# Substitutions in a nanobody designed against an Hpt domain-containing protein

Target, an Hpt domain-containing protein from Enterobacteriaceae: GLDEAVAAMALNIAHNDRDALRRAAHKLRGEAVTLGFIRLSEVLQQLESQAVSLNQTGLSVLHGELIEEARRSAQMLRRRAQE

Starting nanobody, numbered sequentially along the chain: EVQLVESGGGLVQPGGSLRLSCAASGRTSSLKSMAWFRQAPGQEREFVAGIRLSLGGTLYADSVRGRFTNSRDNSKNTLYLQMNSLRAEDTAVYYCAAMESDDLNNLDSPSSYAYWGQGTLVTVSS

Predicted complex (target, then binder):
């Protein structure tokens, strides 16, 4: 699920595997768009497009945004399930 | 055409806390990031904390990580810096800065920021 995808991307960042990060961001972005998670899809687009060019500072900022937006998206899924 | 006004500085004992505010006015819709910098006497201006205005991603200098928290109130165009566990070496004039570019690689670079406030003095002294 979402938690597993985000954890995999965190490992890609930690290991500086920019190609794996880009591919994971592309895949998860497709799912985020389908589910209507606009903010999550924006972070994933930036990770996909800038994985190669960002320094560690930029990556750490986007990683934090990914974690927060994934958390918000999971919360929205739970809310939808309760209705 | 953007104005930044800092407030909240003062004198505090080591271990104490202060909360700085930076109110942004004018054409604020063009801004992409804001940050706090500080300058002690005889030192160059140093990065403290930055925040992206889109999704709120934050960056902290190593010297303040865990002690300072950046946050914002979007309805009031205000950036806050909560400073806890203050130390004598935190004594400085604190400046709010803003940039119009979304340049993630340079959030900690003073030269990337086009708008600056006048600063607010924080003194940490026993």
């Amino acid at each position: 699920g979402l938690d597993e995808a985000v954890a995999a991307m965190a490992l890609n960042i930690a290991h500086n595997d920019r190609d794996a990060l880009r591919r994971a961001a592309h895949k998860l972005r497709g799912e985020a768009v389908t589910l209507g998670f606009i903010r999550l899809s924006e972070v994933l687009q930036q990770l996909e497009s800038q994985a190669v060019s960002l320094n560690q500072t930029g990556l750490s900022v986007l990683h934090g945004e990914l974690i927060e937006e994934a958390r918000r998206s999971a919360q929205m899924l739970r809310r939808r399930a309760q209705e | 055409e953007v104005q930044l006004v800092e407030s909240g500085g003062g004198l505090v004992q080591p271990g104490g806390s202060l909360r700085l505010s930076c109110a942004a006015s004018g054409r604020t819709s063009s801004l992409k990031s804001m940050a706090w910098f500080r300058q002690a006497p005889g030192q160059e201006r140093e990065f403290v904390a930055g925040i992206r205005l889109s999704l709120g991603g934050t960056l902290y200098a190593d010297s303040v990580r865990g002690r300072f928290t950046n946050s914002r109130d979007n309805s009031k165009n205000t950036l806050y810096l909560q400073m806890n566990s203050l130390r004598a070496e935190d004594t400085a004039v604190y400046y709010c800065a803003a940039m119009e570019s979304d340049d993630l690689n340079n959030l900690d670079s003073p030269s990337s920021y086009a708008y600056w406030g006048q600063g607010t003095l924080v003194t940490v002294s026993s």

All structures and outcomes here are computed predictions, and none has been tested experimentally.

## 1. N106K

Binding-wise, the N106K variant is predicted to be severely impaired relative to the starting nanobody, which remains the working design. Neither residue at this CDR3 position keeps in contact with the target. Binder R52 and L55 lose some packing elsewhere, so the effect is probably indirect.

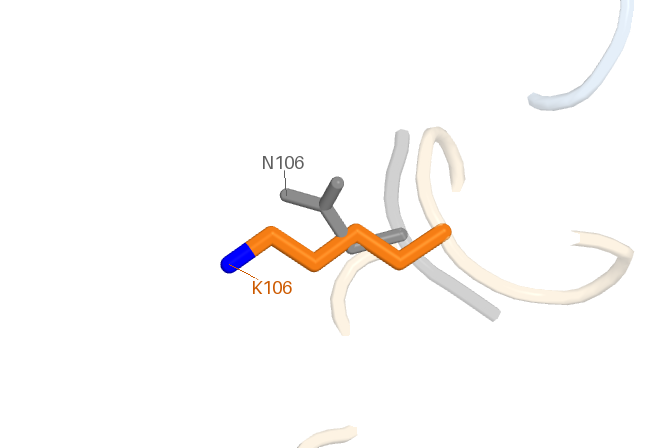
N106K, with no target residue near enough to draw; close-ups show old side chains in gray, new ones in orange and target residues in blue. Dashes in these pictures mark polar contacts in a single prediction; the text follows the consensus of the predictions, so the two can differ.

## 2. L55Q

One would expect the L55Q variant to bind more weakly than the working design. In CDR2, leucine lies against target R39, V43 and E65, whereas glutamine only grazes Q46 and E65. The polar amide seems a poor replacement for that nonpolar cover.

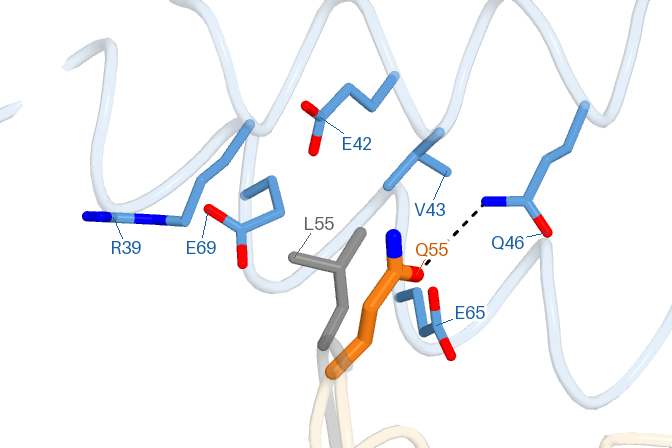
L55Q beside target R39, V43, Q46 and E65.

## 3. A114G

Once A114G is made, the predicted interaction is essentially preserved. This CDR3 position does not engage the target with or without its methyl group. The working design stays as it is.

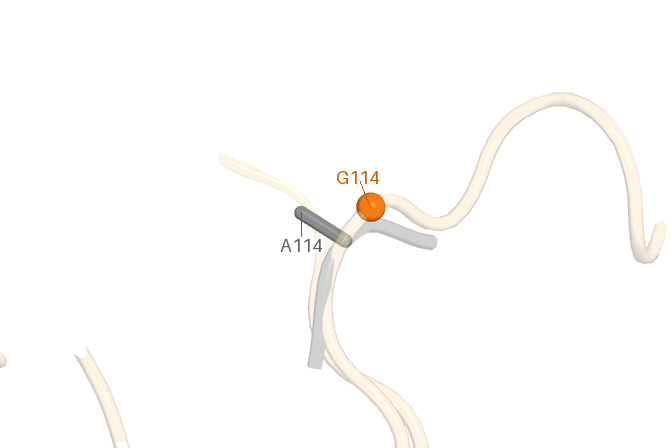
A114G, with no target residue in range.

## 4. L55Y and N105Y

The variant with L55Y and N105Y is predicted to be greatly impaired, and the model cannot place it reliably. Besides replacing the CDR2 leucine, it removes CDR3 residue N105, which hydrogen-bonds to the backbone of target S53 and N55. Either bulky ring could be responsible.

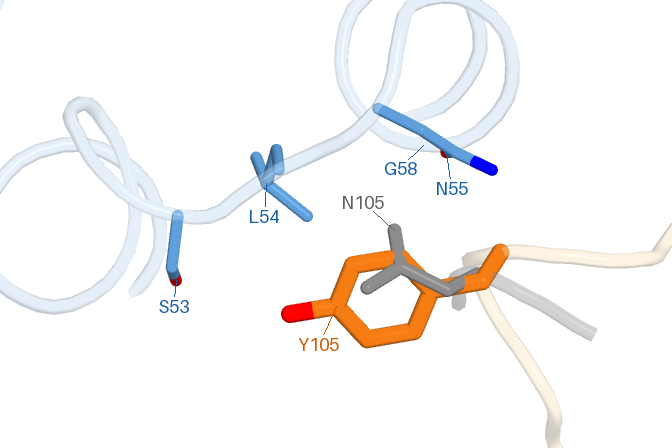
N105Y beside target S53, L54 and N55.

## 5. T58W and D102S

With T58W and D102S, one would expect weaker binding. In CDR3, serine loses the aspartate's hydrogen bond to target Q46, probably a cost. In CDR2, tryptophan gives up the threonine's faint contact with target V61 and finds no partner. The two effects cannot be separated.

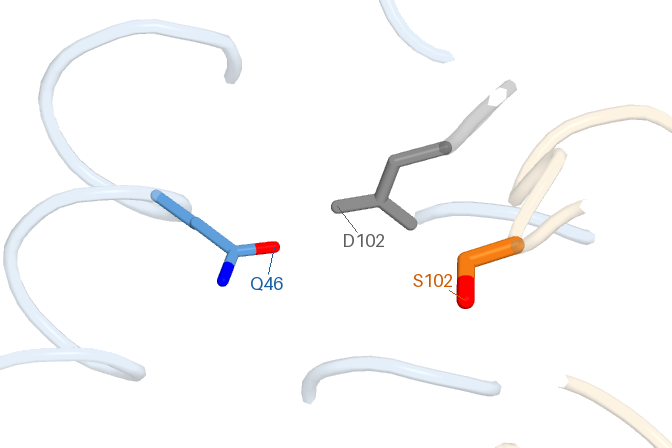
D102S beside target Q46.

## 6. L55M and D108G

Once L55M and D108G are made, the modelled interaction holds about level, and neither is kept. Methionine, flexible and nonpolar, retains the leucine's contacts and also reaches target E42. Glycine in CDR3 removes only a marginal contact with target T57.

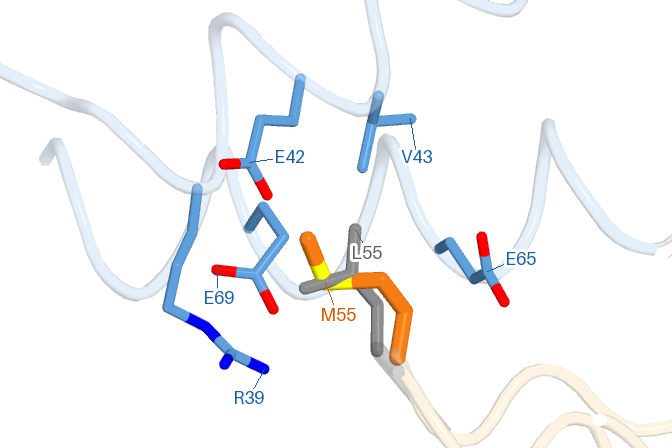
L55M beside target R39, E42, V43 and E65.

## 7. N105A

Binding-wise, the N105A variant is predicted to be severely impaired, with no dependable bound position. Asparagine rests against target L54 and N55, and its amide bonds to the backbone of target S53 and N55. A methyl group cannot form these bonds, suggesting that the amide anchors CDR3 where the target helix gives way to a loop.

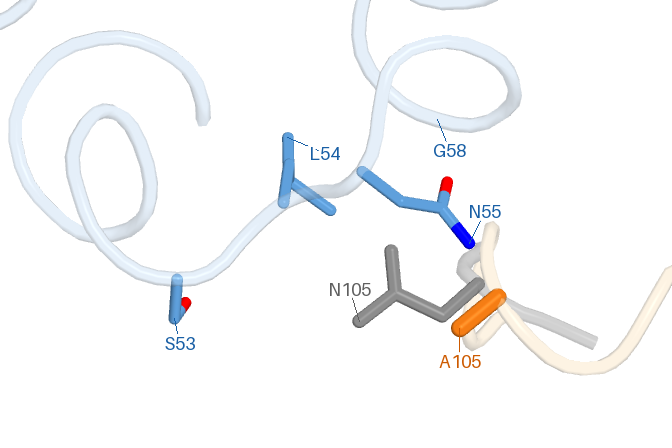
N105A beside target S53, L54 and N55, with the variant superimposed on the earlier design's pose.

## 8. N105S

One would expect the N105S variant to bind far more weakly than the working design. Serine still hydrogen-bonds with target N55, but loses the side-chain bonds to the target backbone and the packing against L54 and N55. Polarity alone appears insufficient without the amide's reach and geometry.

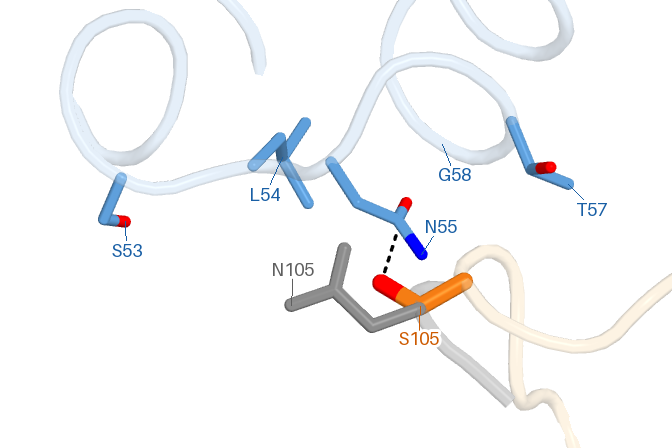
N105S beside target S53, L54 and N55.

## 9. G57L and N105A

Once G57L and N105A are made, the predicted interaction is badly undermined and its geometry uncertain. The backbone of binder G57, in CDR2, ordinarily bonds to target E65. Because N105A alone causes a similar loss, the leucine's own effect is unknown.

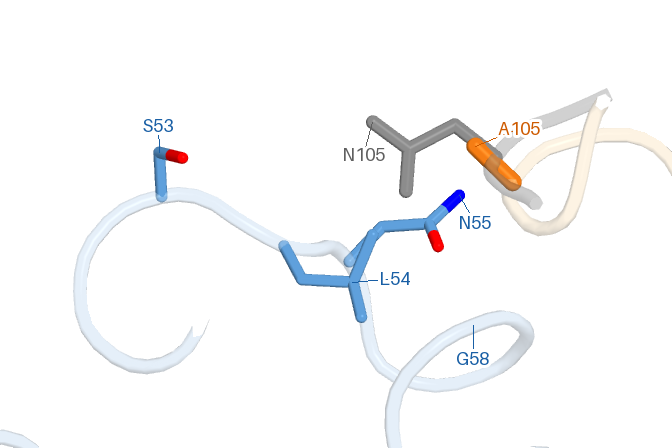
N105A beside target S53, L54 and N55.

## 10. L104G and N105A

The variant with L104G and N105A is predicted to be greatly impaired, again with no reliable placement. Glycine removes the CDR3 leucine that meets target L54, V61 and L62. N105A is enough to account for the result, so this does not show that the leucine is needed.

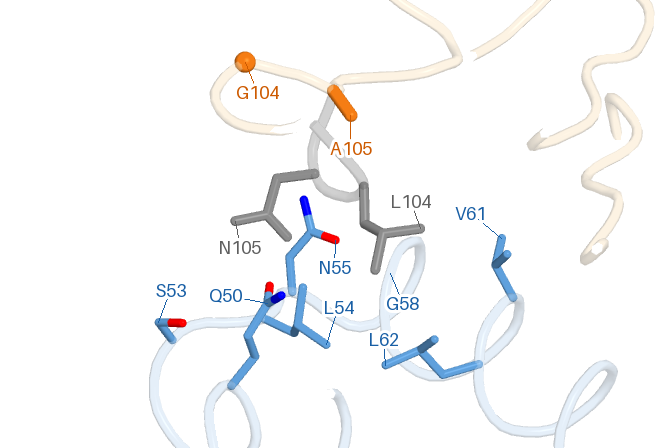
L104G and N105A near target L54, N55, V61 and L62, with the variant superimposed on the earlier design's pose.

## 11. S54D and G56R

One would expect S54D with G56R, both in CDR2, to weaken binding. Aspartate loses the serine's slight contact with target R39. Arginine replaces a glycine that brushes target E65 and brings positive charge close to R39. Repulsion may contribute, though neither substitution is isolated.

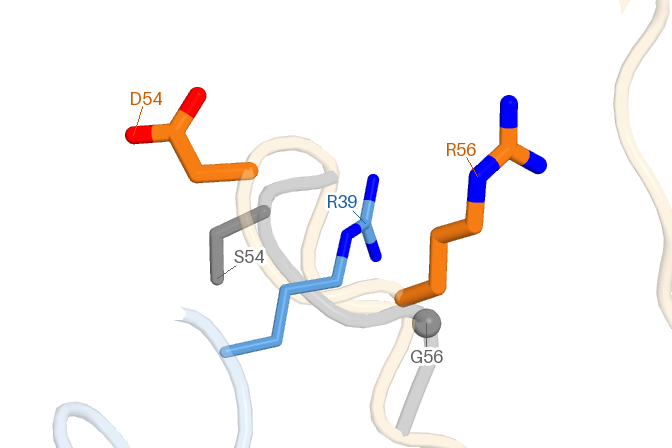
S54D and G56R near target R39.

## 12. L55F and N106K

Once L55F and N106K are made, the predicted interaction is strengthened, and this variant becomes the working design. Phenylalanine covers target E42, V43 and E65, leaving R39, while K106 makes no lasting contact. The CDR2 backbone trades the bond from G57 to target E65 for one from G56 to target E69, and binder D108 now bonds to target T57.

Since N106K alone is strongly unfavorable, the gain points to phenylalanine, whose broad ring plausibly suits the valine and the glutamates' carbon chains. L55F is not tested without the lysine.

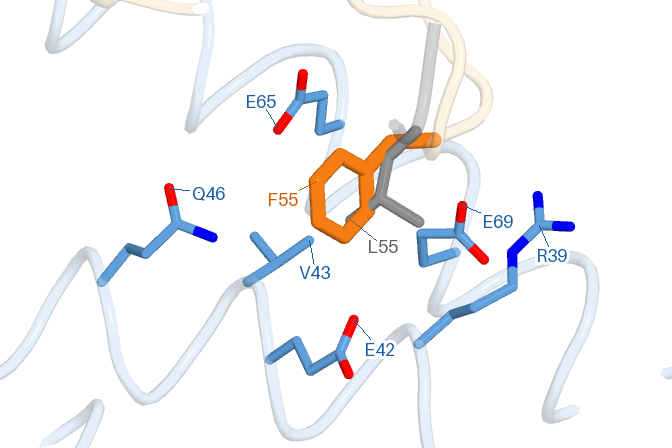
L55F beside target E42, V43, E65 and E69.

## 13. F55H and N105Q

Binding-wise, the variant with F55H and N105Q is predicted to be impaired against the new working design. Histidine bonds to target E42 and still meets V43 and E65, but offers a smaller, more polar ring. The longer glutamine keeps a side-chain bond to the backbone of target N55, while the bond from its own backbone disappears. Either change may carry the cost.

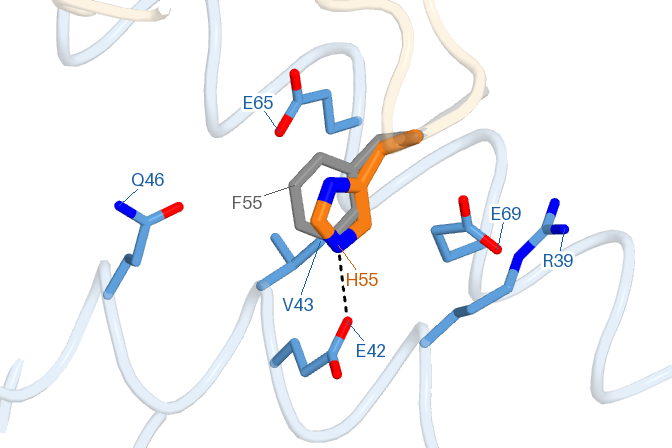
F55H beside target E42, V43 and E65.

## 14. D108G

One would expect the D108G variant to bind more weakly than the working design. Aspartate now both touches and hydrogen-bonds to target T57, and glycine does neither. Binder N105 also loses its backbone bond to target N55. D108 seems to matter more here than in variant 6, where it starts out hardly engaged and L55M accompanies its removal.

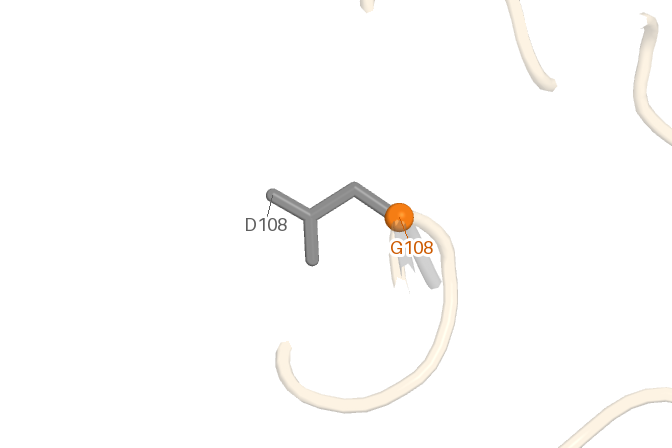
D108G, with the old binder superimposed on the new pose and no target residue in range.

## 15. S54D

Once S54D is made alone, the modelled interaction is sharply undermined. Like serine, aspartate only skims target R39, and no salt bridge forms. Binder G56 loses its bond to target E69, and binder L59 leaves target S60 and V61. Added negative charge may unsettle CDR2 on this glutamate-rich surface, although the local contacts do not explain so large a loss.

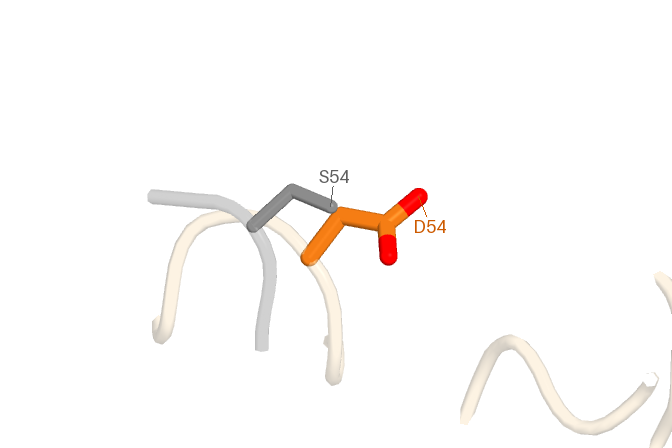
S54D, with no target residue near enough to draw.

## 16. F55R and L104M

The variant with F55R and L104M is predicted to be impaired. Arginine gains a salt bridge with target E65 and a hydrogen bond to Q46, but abandons E42 and V43. Methionine touches the same residues as leucine, target L54, V61 and L62. Lost cover over V43 is a plausible cause, though the substitutions are not tested separately.

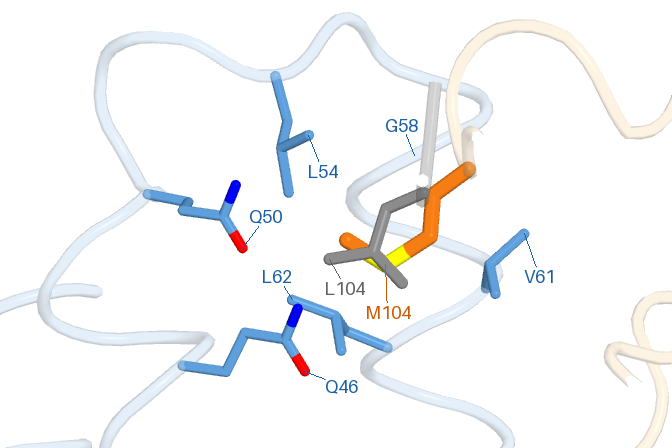
L104M beside target L54, V61 and L62.

## 17. L104A

One would expect the L104A variant to bind more tightly, and it becomes the working design. Alanine gives up target L54 and L62 and sits against G58 and V61, while binder N105 regains its bond to the backbone of target S53. The smaller side chain may let CDR3 settle closer to the helix and seat the asparagine better.

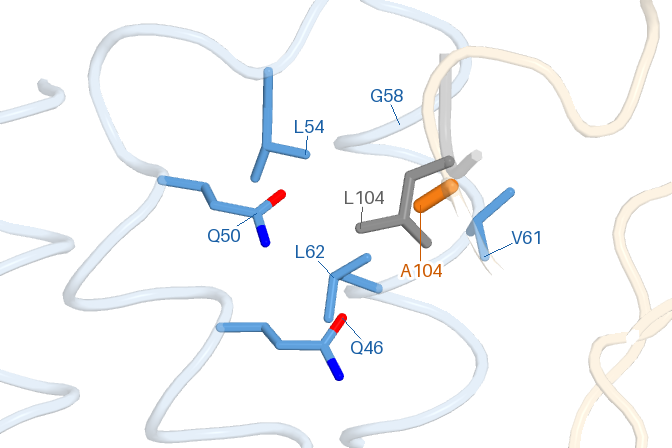
L104A beside target L54, G58, V61 and L62.

## 18. F55Y

Once F55Y is made, the predicted interaction is about the same, so phenylalanine stays. Tyrosine preserves the ring's contacts and adds hydrogen bonds to target E42 and Q46. These may only repay the cost of stripping water from the hydroxyl. Its tolerance here hints that N105Y drives the loss in variant 4, although the backgrounds differ.

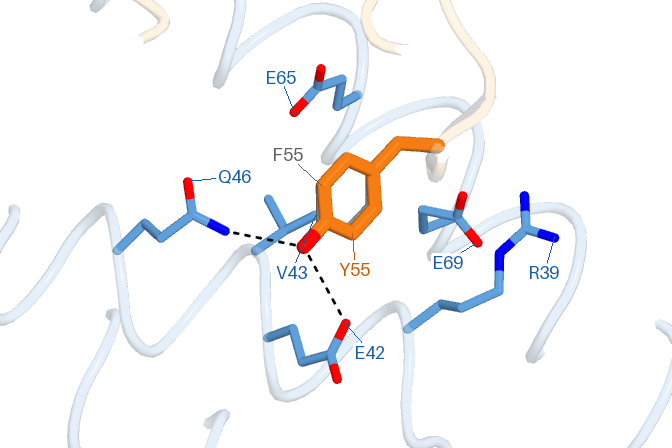
F55Y beside target E42, V43, Q46 and E65.

## 19. L107F

Binding-wise, the L107F variant is predicted to be severely impaired. Both side chains at this CDR3 position contact target V61, but with phenylalanine, binder A104 loses V61, binder L59 loses target S60, and binder G56 loses its bond to target E69. The larger ring probably crowds the residues around the valine.

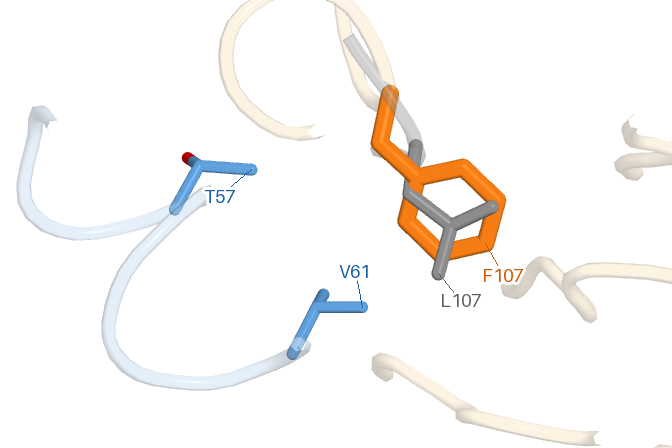
L107F beside target T57 and V61.

## The final design and what the target favors

The best design is variant 17, carrying L55F, L104A and N106K. It is predicted to bind far better than the starting nanobody, with a confidently modelled interface.

Final sequence: EVQLVESGGGLVQPGGSLRLSCAASGRTSSLKSMAWFRQAPGQEREFVAGIRLSFGGTLYADSVRGRFTNSRDNSKNTLYLQMNSLRAEDTAVYYCAAMESDDANKLDSPSSYAYWGQGTLVTVSS

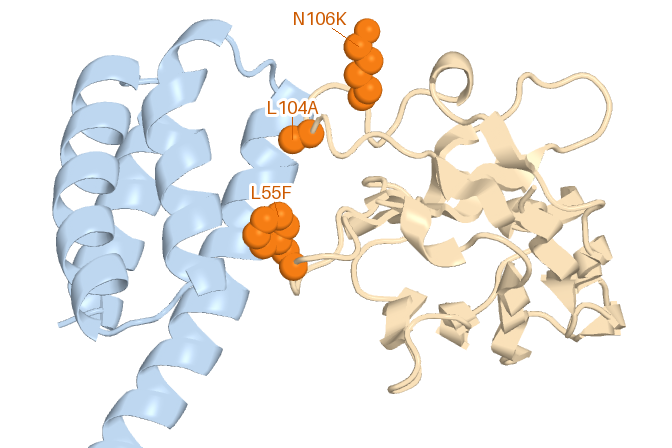
The final complex, with the target pale blue, the binder pale orange and side chains that differ from the start as orange spheres.

The predictions favor asparagine at binder position 105, bonding to the backbone of target S53 and N55; every variant replacing it fares worse. Binder position 55 does best with an aromatic ring, phenylalanine or tyrosine, over target E42, V43 and E65. Around target V61, the models prefer a small alanine at binder position 104 and leucine at 107, and they favor keeping binder D108 bonded to target T57.

Binder R52, which bonds to target Q46 and forms a salt bridge with E65, also carries the modelled interface, as do binder L59 against target S60 and V61 and the binder G56 backbone at target E69. None of these is varied alone.

The predictions argue against aspartate at binder position 54, glutamine at 55, phenylalanine at 107, and K106 in the starting background. Positive charge beside target R39 and polar groups that sacrifice cover over V43 are also suspect, on less direct evidence.